A phenylalanine juts from a strand of bacterial ribosome hibernation promoting factor, and the helices of a 76-residue minibinder gather around its ring.

The target sequence is: MILNLNGRNMQITDSLRAQIEKRAAKLERLFRAETEVQVRLSQERGNRNIAEITVPLRGVILRAEETTTDMYVSIDKAFDKIVRQIRRHRTKLEKGLHAEAFAVPIEEVPEEEVEIENPKLVRVKRFPVKPMAVDDAIAQMEMLGHSFYLFLNIETESACVVYKRQDGNYGLLEPENA

The binder starts as: GEYVLEMPAGGNLTLSQMVILMALAAQEDEDLREELSEALEEEDVDRIREIYEEYSDEIAEFFEENGGTVVLRIRQ

The two are predicted to dock like this:
Amino acid sequence: MILNLNGRNMQITDSLRAQIEKRAAKLERLFRAETEVQVRLSQERGNRNIAEITVPLRGVILRAEETTTDMYVSIDKAFDKIVRQIRRHRTKLEKGLHAEAFAVPIEEVPEEEVEIENPKLVRVKRFPVKPMAVDDAIAQMEMLGHSFYLFLNIETESACVVYKRQDGNYGLLEPENA
Amino acid sequence: GEYVLEMPAGGNLTLSQMVILMALAAQEDEDLREELSEALEEEDVDRIREIYEEYSDEIAEFFEENGGTVVLRIRQ
Repeated sequence: MILNLNGRNMQITDSLRAQIEKRAAKLERLFRAETEVQVRLSQERGNRNIAEITVPLRGVILRAEETTTDMYVSIDKAFDKIVRQIRRHRTKLEKGLHAEAFAVPIEEVPEEEVEIENPKLVRVKRFPVKPMAVDDAIAQMEMLGHSFYLFLNIETESACVVYKRQDGNYGLLEPENA
Repeated sequence: GEYVLEMPAGGNLTLSQMVILMALAAQEDEDLREELSEALEEEDVDRIREIYEEYSDEIAEFFEENGGTVVLRIRQ
């Protein structure tokens, strides 16, 4: 790993360097090739601590910036954003970086194995969905100019999604255990 | 009245349940909405699964932070 660390209007302390090196080492485990991680730290008036991270890859640049009242927090949040960008765009990054960019599948990062756990029924989460028949949901989707529409199907009493097919017809997704 | 959406945990989600969760989150995530729209139009099941995995952190964060309401009725 090549770490390029710069301070603007501030000195890079041994403590800050150690934190950045620790976080960058965790990030490096996601890549097969030697990777450059550019970190710029800035302090501005008003207790603004800015951390900017840039990871230039083949064919793409990952970049994140965070500003908080605590530089250590800004650094952690900026690294978290980079990890999220990698996870969010994994398929696109792998196609653009075929065969050589990722040393470890992203799903093997321990803190990112978040799955939807078994419901324990200790909380009720409410999302506003409109009750209607399927034909009304199709009309709503078309009025919004969208290609899919979430609604509460009054016939089955379950949340459903209608969507527009490429052939111009419509599809309906229903939960199986409703 | 209120309606019930039951959400099994973990890797036992059906395709329909994955899409429903993504559609809820897409109300506030335009990138998710665009990617899901394209995958649904193509009926690309593998792509739908990939999108769900890519957005799993955002989906979880959306439900915890936004206080959104999916009305759940517990069935006996």

That ring is the target's Phe148, surrounded by the binder's Ala23, Arg33, Leu36, Ser37 and Leu40. All structures here are computer models, and the effects on binding are predicted from them rather than measured.

## Helices 2 and 3, strand 2

Binder Glu41 hydrogen-bonds to target Ser147 and Gln166, Glu42 and Glu58 only graze the target, and Arg73 has no lasting contact. Is the binder improved by p.Glu41Gln + p.Glu42Arg + p.Glu58Asp + p.Arg73Ala? The prediction says so, and this mutant becomes the parent sequence.

The binder shifts, and Ala73 pairs its backbone with target Phe127 and Val129. Gln41 keeps the old bonds, Arg42 rests against target Gln166, and Asp58 forms a salt bridge with target Arg88. Strand pairing may explain the gain, but no substitution is tested alone.

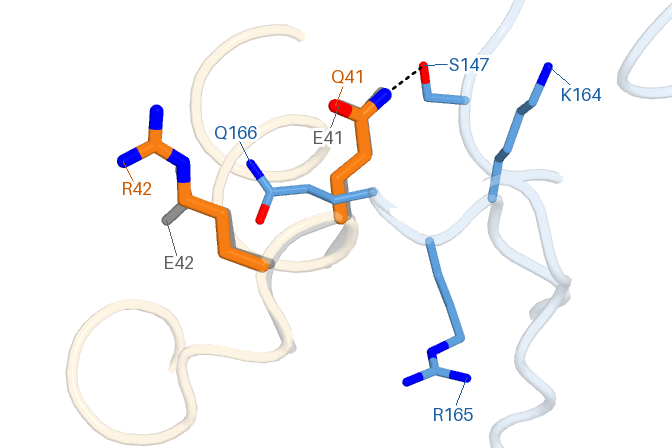
The substitutions p.Glu41Gln + p.Glu42Arg near target Ser147 and Gln166, with old side chains gray, new ones orange and target residues blue. These views use one predicted model apiece and draw its polar contacts as dashes; the text follows the consensus of the predictions, so the two can differ.

## Ser16 and Asp31

Binder Ser16 hydrogen-bonds to the backbone of target Glu174, while Asp31 has no steady partner. Does p.Ser16Ala + p.Asp31Gly improve binding, or is it a liability? Neither: it is predicted to be neutral, and the parent sequence stays.

Ala16 nestles against target Leu173 and Glu174, perhaps offsetting the lost bond.

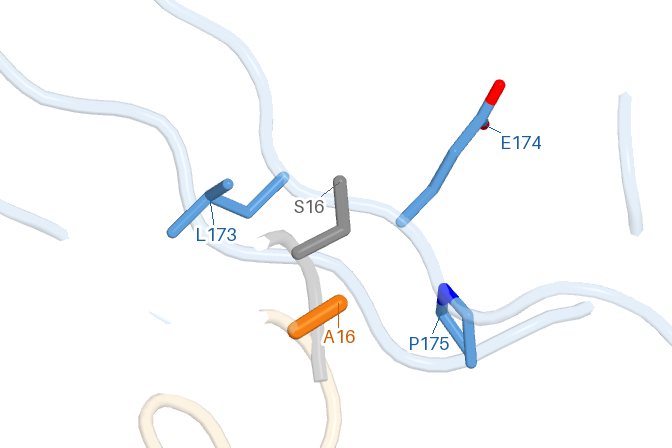
Binder p.Ser16Ala beside target Leu173, Glu174 and Pro175.

## Phe62 and Arg75

Binder Phe62, in helix 3, touches target Lys125 and Phe127. Arg75, just past strand 2, meets target Pro128 and Val129. Should we worry that p.Phe62Met + p.Arg75Glu might wreck binding? No, it is expected to enhance it, and both substitutions carry forward.

Met62 keeps target Phe127, which binder Leu72 now also reaches, and Glu75 retains the old contacts. Flexible methionine may ease packing, or glutamate may suit nearby target Lys130.

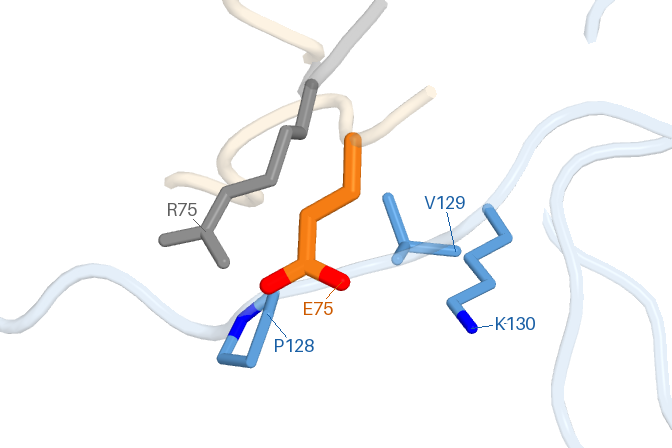
Binder p.Arg75Glu alongside target Pro128, Val129 and Lys130.

## Positions 41, 42, 54 and 73

Binder Gln41 and Arg42 meet target Gln166, Ala73 pairs with the target strand, and Glu54 has no stable contact. Is p.Gln41Asp + p.Arg42His + p.Glu54Lys + p.Ala73Ile a stronger or weaker binder than the parent sequence? Far weaker, by prediction, so it is dropped.

Asp41 and His42 hold target Gln166, but Gln41's bond to target Ser147 goes. Ile73 keeps the pairing and touches target Arg126 as the binder moves. The lost bond or crowding beside the strand could contribute.

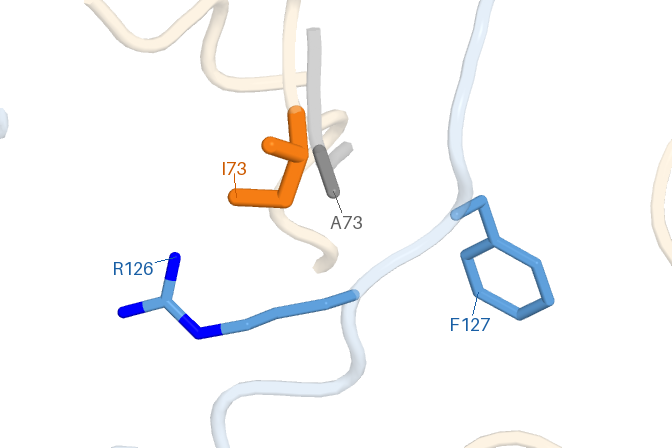
Binder p.Ala73Ile next to target Arg126 and Phe127.

## Both strands and helix 3

Binder Leu72 lies against target Phe127 and Val129, whereas Leu5, Glu54 and Ser56 lack steady target contacts. Does p.Leu5Ile + p.Glu54Lys + p.Ser56Leu + p.Leu72Ile make a weaker or stronger partner? Weaker, the model suggests, and the parent sequence stands.

In the shifted complex, Ile72 keeps target Val129 but loses Phe127. Branching closer to the backbone may spoil its reach, though the other substitutions could share the blame.

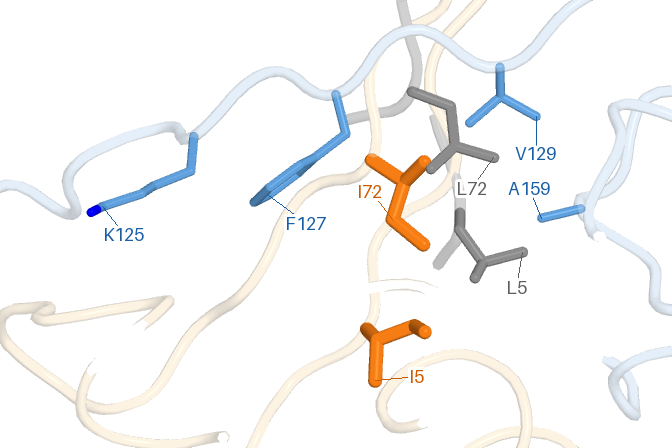
Binder p.Leu72Ile + p.Leu5Ile with target Lys125, Phe127, Val129 and Ala159.

## Glu61

Binder Glu61, in helix 3, has no regular partner on the target. Is the binder improved by p.Glu61Gln? It appears not: predicted binding hardly changes, and the substitution is not kept.

Gln61 finds no partner either. The binder moves and its Asp58 loses the salt bridge to target Arg88, suggesting that bridge is dispensable.

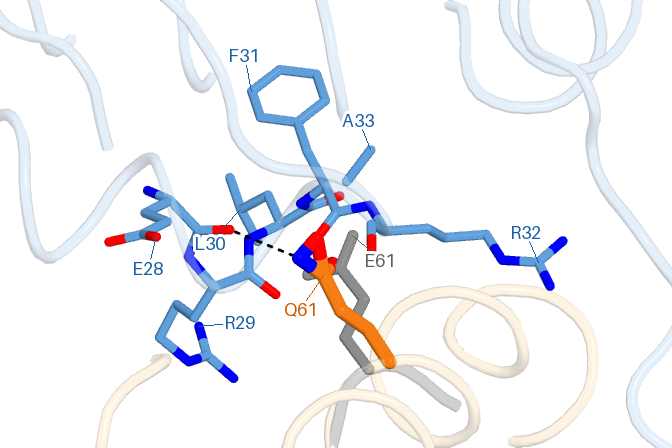
Binder p.Glu61Gln with the target stretch from Glu28 to Ala33.

## Positions 28, 41, 57 and 72

Binder Glu28 and Asp57 skim the target, Gln41 bonds to target Ser147 and Gln166, and Leu72 covers target Phe127 and Val129. Does p.Glu28Tyr + p.Gln41Thr + p.Asp57Lys + p.Leu72Tyr help binding, or is it a liability? It is a predicted liability and is discarded.

Tyr28 reaches target Phe127, and Thr41 trades target Ser147 for the Lys164 backbone. Tyr72 makes only glancing contact, and binder Val70 and Val71 let go of Phe127. A bulky ring may be prying the strands apart.

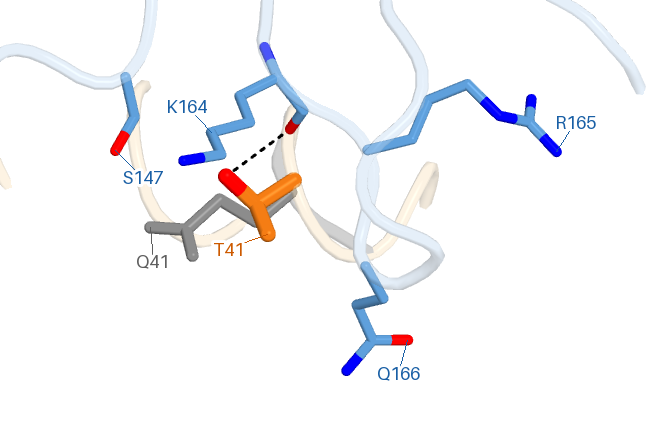
Binder p.Gln41Thr among target Ser147, Lys164, Arg165 and Gln166.

## Pro8

Pro8 sits in a binder loop with no lasting hold on the target. Is there reason to fear that p.Pro8Leu harms binding? Yes, binding is predicted to worsen, so proline stays.

Leu8 also has no partner, and the contacts do not explain the decline. Proline's rigid ring may help shape the loop.

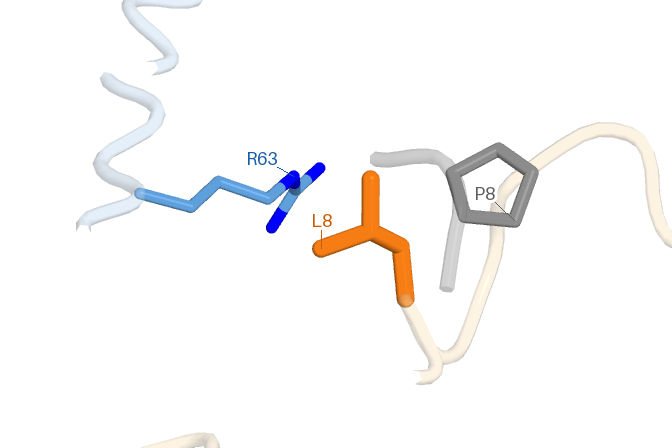
Binder p.Pro8Leu with target Arg63.

## Ala73

Binder Ala73 makes backbone hydrogen bonds with target Phe127 and Val129. Does p.Ala73Gly bind more strongly or more weakly than the parent sequence? More weakly in the model, and alanine is retained.

The bonds survive, although the binder shifts. Glycine's flexibility probably makes an ordered strand more costly to hold.

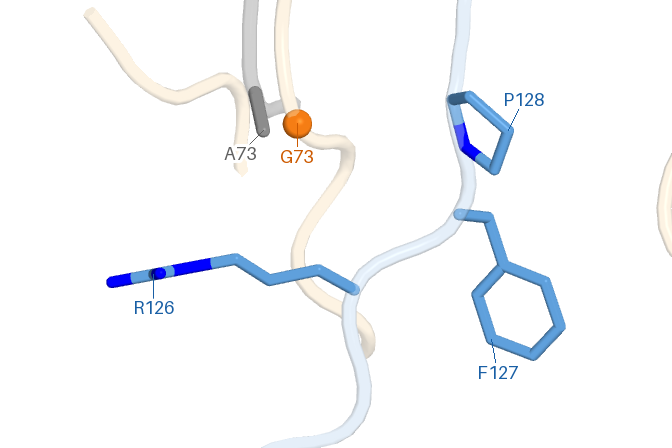
Binder p.Ala73Gly opposite target Arg126, Phe127 and Pro128.

## Ile20 and Glu43

Binder Ile20, in helix 1, presses on target Leu150, Ala159 and Pro175. Loop residue Glu43 hydrogen-bonds to target Tyr163 and forms a salt bridge with target Arg165. Is p.Ile20Ser + p.Glu43Gln a weaker or stronger partner? Weaker, as computed, and it is set aside.

Small, polar Ser20 scarcely reaches the hydrophobic patch, and Gln43 keeps the hydrogen bond but loses the bridge. Either loss could account for the result.

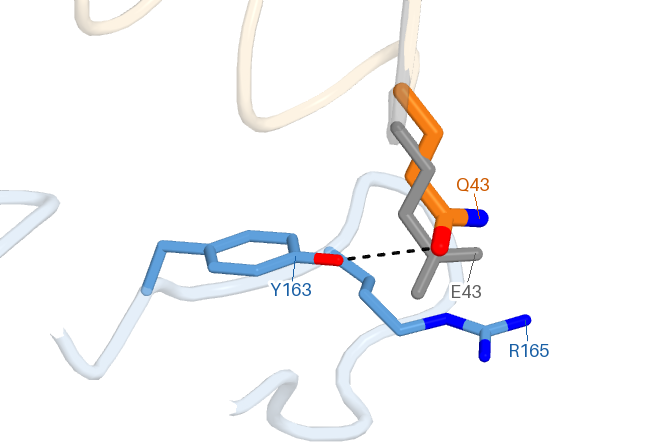
Binder p.Glu43Gln facing target Tyr163 and Arg165.

## Gln17

Binder Gln17, in helix 1, makes no consistent target contact. Is the binder improved by p.Gln17Trp? Apparently not: predicted binding is about level, so the parent sequence holds.

Trp17 leans on target Pro175, while binder Ile20 slips off target Leu150. The gain and loss may cancel.

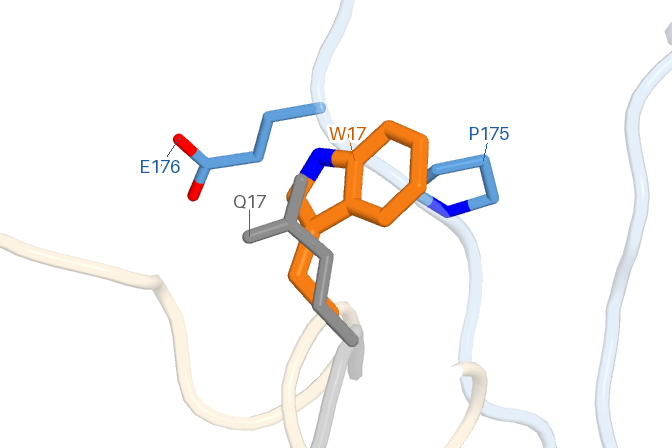
Binder p.Gln17Trp near target Pro175 and Glu176.

## Positions 17, 37, 71 and 74

While binder Gln17 is unengaged, Ser37 touches target Phe148, Val71 meets target Val124 and Arg126, and Ile74 meets target Pro131 and Leu152. Is p.Gln17Asn + p.Ser37Val + p.Val71Trp + p.Ile74Trp an asset or a liability? It is a large liability for predicted binding, and none of it is kept.

Val37 and both tryptophans retain their positions' partners, but the binder shifts and its Glu75 loses target Pro128 and Val129. The big rings plausibly disturb the strand pairing, though their effect is not isolated.

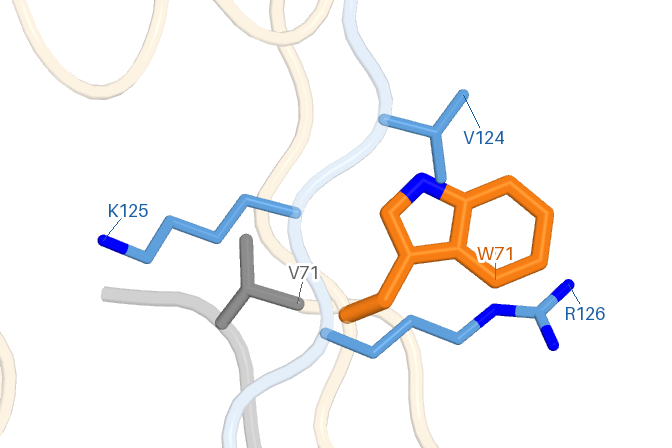
Binder p.Val71Trp beside target Val124, Lys125 and Arg126.

## Leu24

Binder Leu24, in helix 1, contacts target Phe127 and Leu150. Should we worry about what p.Leu24Val does to binding? No, it is predicted to strengthen it, and valine joins the parent sequence.

Val24 keeps both partners. Binder Gln27 and Asn66 gain hydrogen bonds to the backbones of target Pro128 and Lys125, respectively, although some contacts elsewhere lapse. The shorter side chain may let the helices settle closer to the target strand.

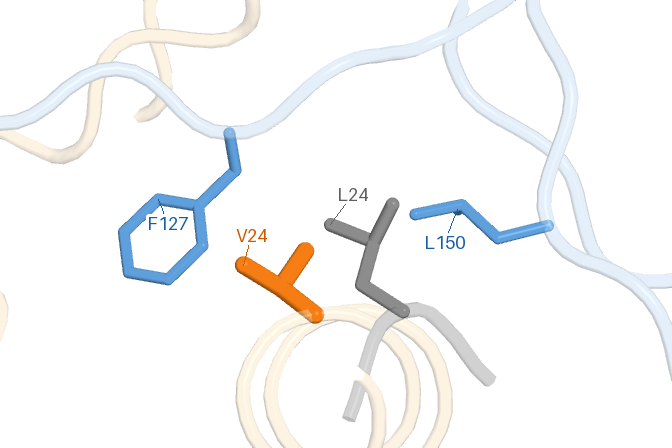
Binder p.Leu24Val against target Phe127 and Leu150.

## Leu5

Binder Leu5, in strand 1, has no sustained target contact. Is p.Leu5Ile alone a stronger or weaker binder than the parent sequence? Stronger, the prediction says, and it carries forward.

Ile5 gains no contact that would explain this, but isoleucine favors strands and may steady the fold. The earlier mutant containing it probably suffered from its other substitutions, though the background also differed.

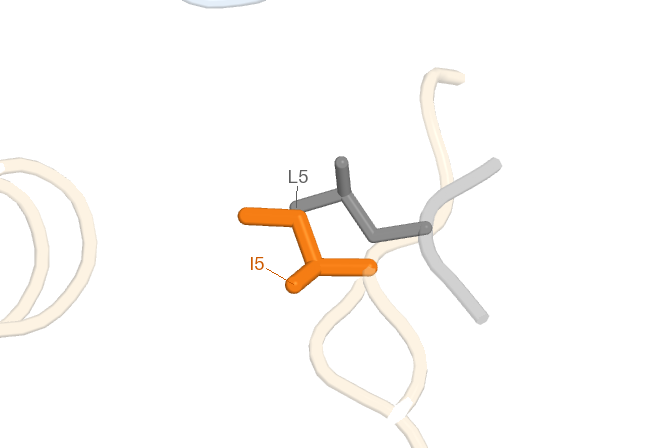
Binder p.Leu5Ile, with no target residue close enough to draw.

## Ser16

Binder Ser16 still bonds to the backbone of target Glu174. Does p.Ser16Ala alone make a weaker or stronger partner? Neither, according to the model, and serine remains.

Ala16 exchanges the bond for contact with target Leu173, again suggesting that either small side chain fits.

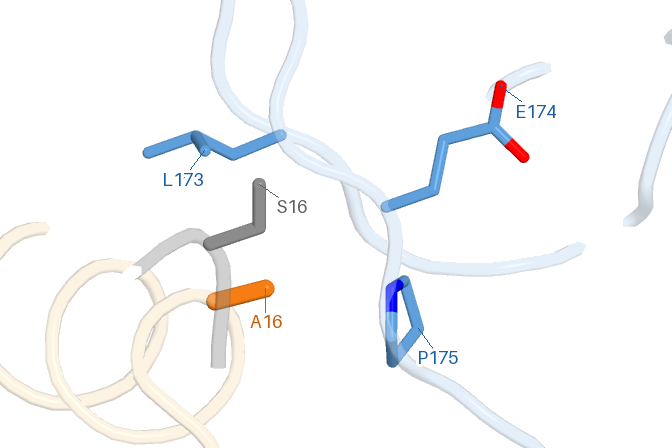
Binder p.Ser16Ala with target Leu173, Glu174 and Pro175.

## What this target wants

The best design carries p.Leu5Ile + p.Leu24Val + p.Glu41Gln + p.Glu42Arg + p.Glu58Asp + p.Phe62Met + p.Arg73Ala + p.Arg75Glu. It is predicted to bind far better than the starting design, with a confidently modelled interface.

Its sequence is: GEYVIEMPAGGNLTLSQMVILMAVAAQEDEDLREELSEALQREDVDRIREIYEEYSDDIAEMFEENGGTVVLAIEQ

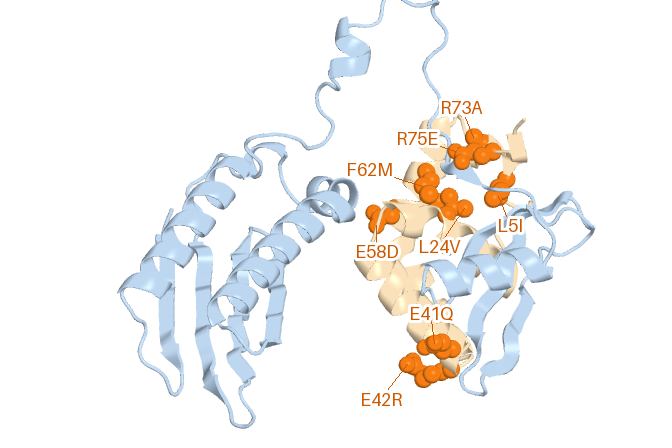
The final complex, with the target pale blue, the binder pale orange and side chains that differ from the start as orange spheres.

The predictions favor a binder strand whose positions 71, 73 and 75 pair with the backbone of target Phe127 and Val129. Modest hydrophobic side chains suit this strand: Val71, Leu72, Ala73 and Ile74. Glycine at 73 fares worse, as do the combined mutants that add bulk here or replace Leu72.

They also favor hydrophobic cover from the helices, with binder Val24 and Met62 on target Phe127, binder Ala23, Leu36 and Leu40 on target Phe148, and binder Ile20 on target Ala159 and Pro175. At the polar edge, the best models keep binder Gln41 bonded to target Ser147 and an acidic side chain at 43 facing target Arg165. The evidence for positions 20, 41, 43 and 62 comes only from combined substitutions.

Away from the interface, the predictions prefer Ile5 and Pro8 in the binder to leucine at either site. They offer little reward for the hydrogen bond from binder Ser16 or a larger side chain at 17, so an extra contact is not by itself a sign of a better design.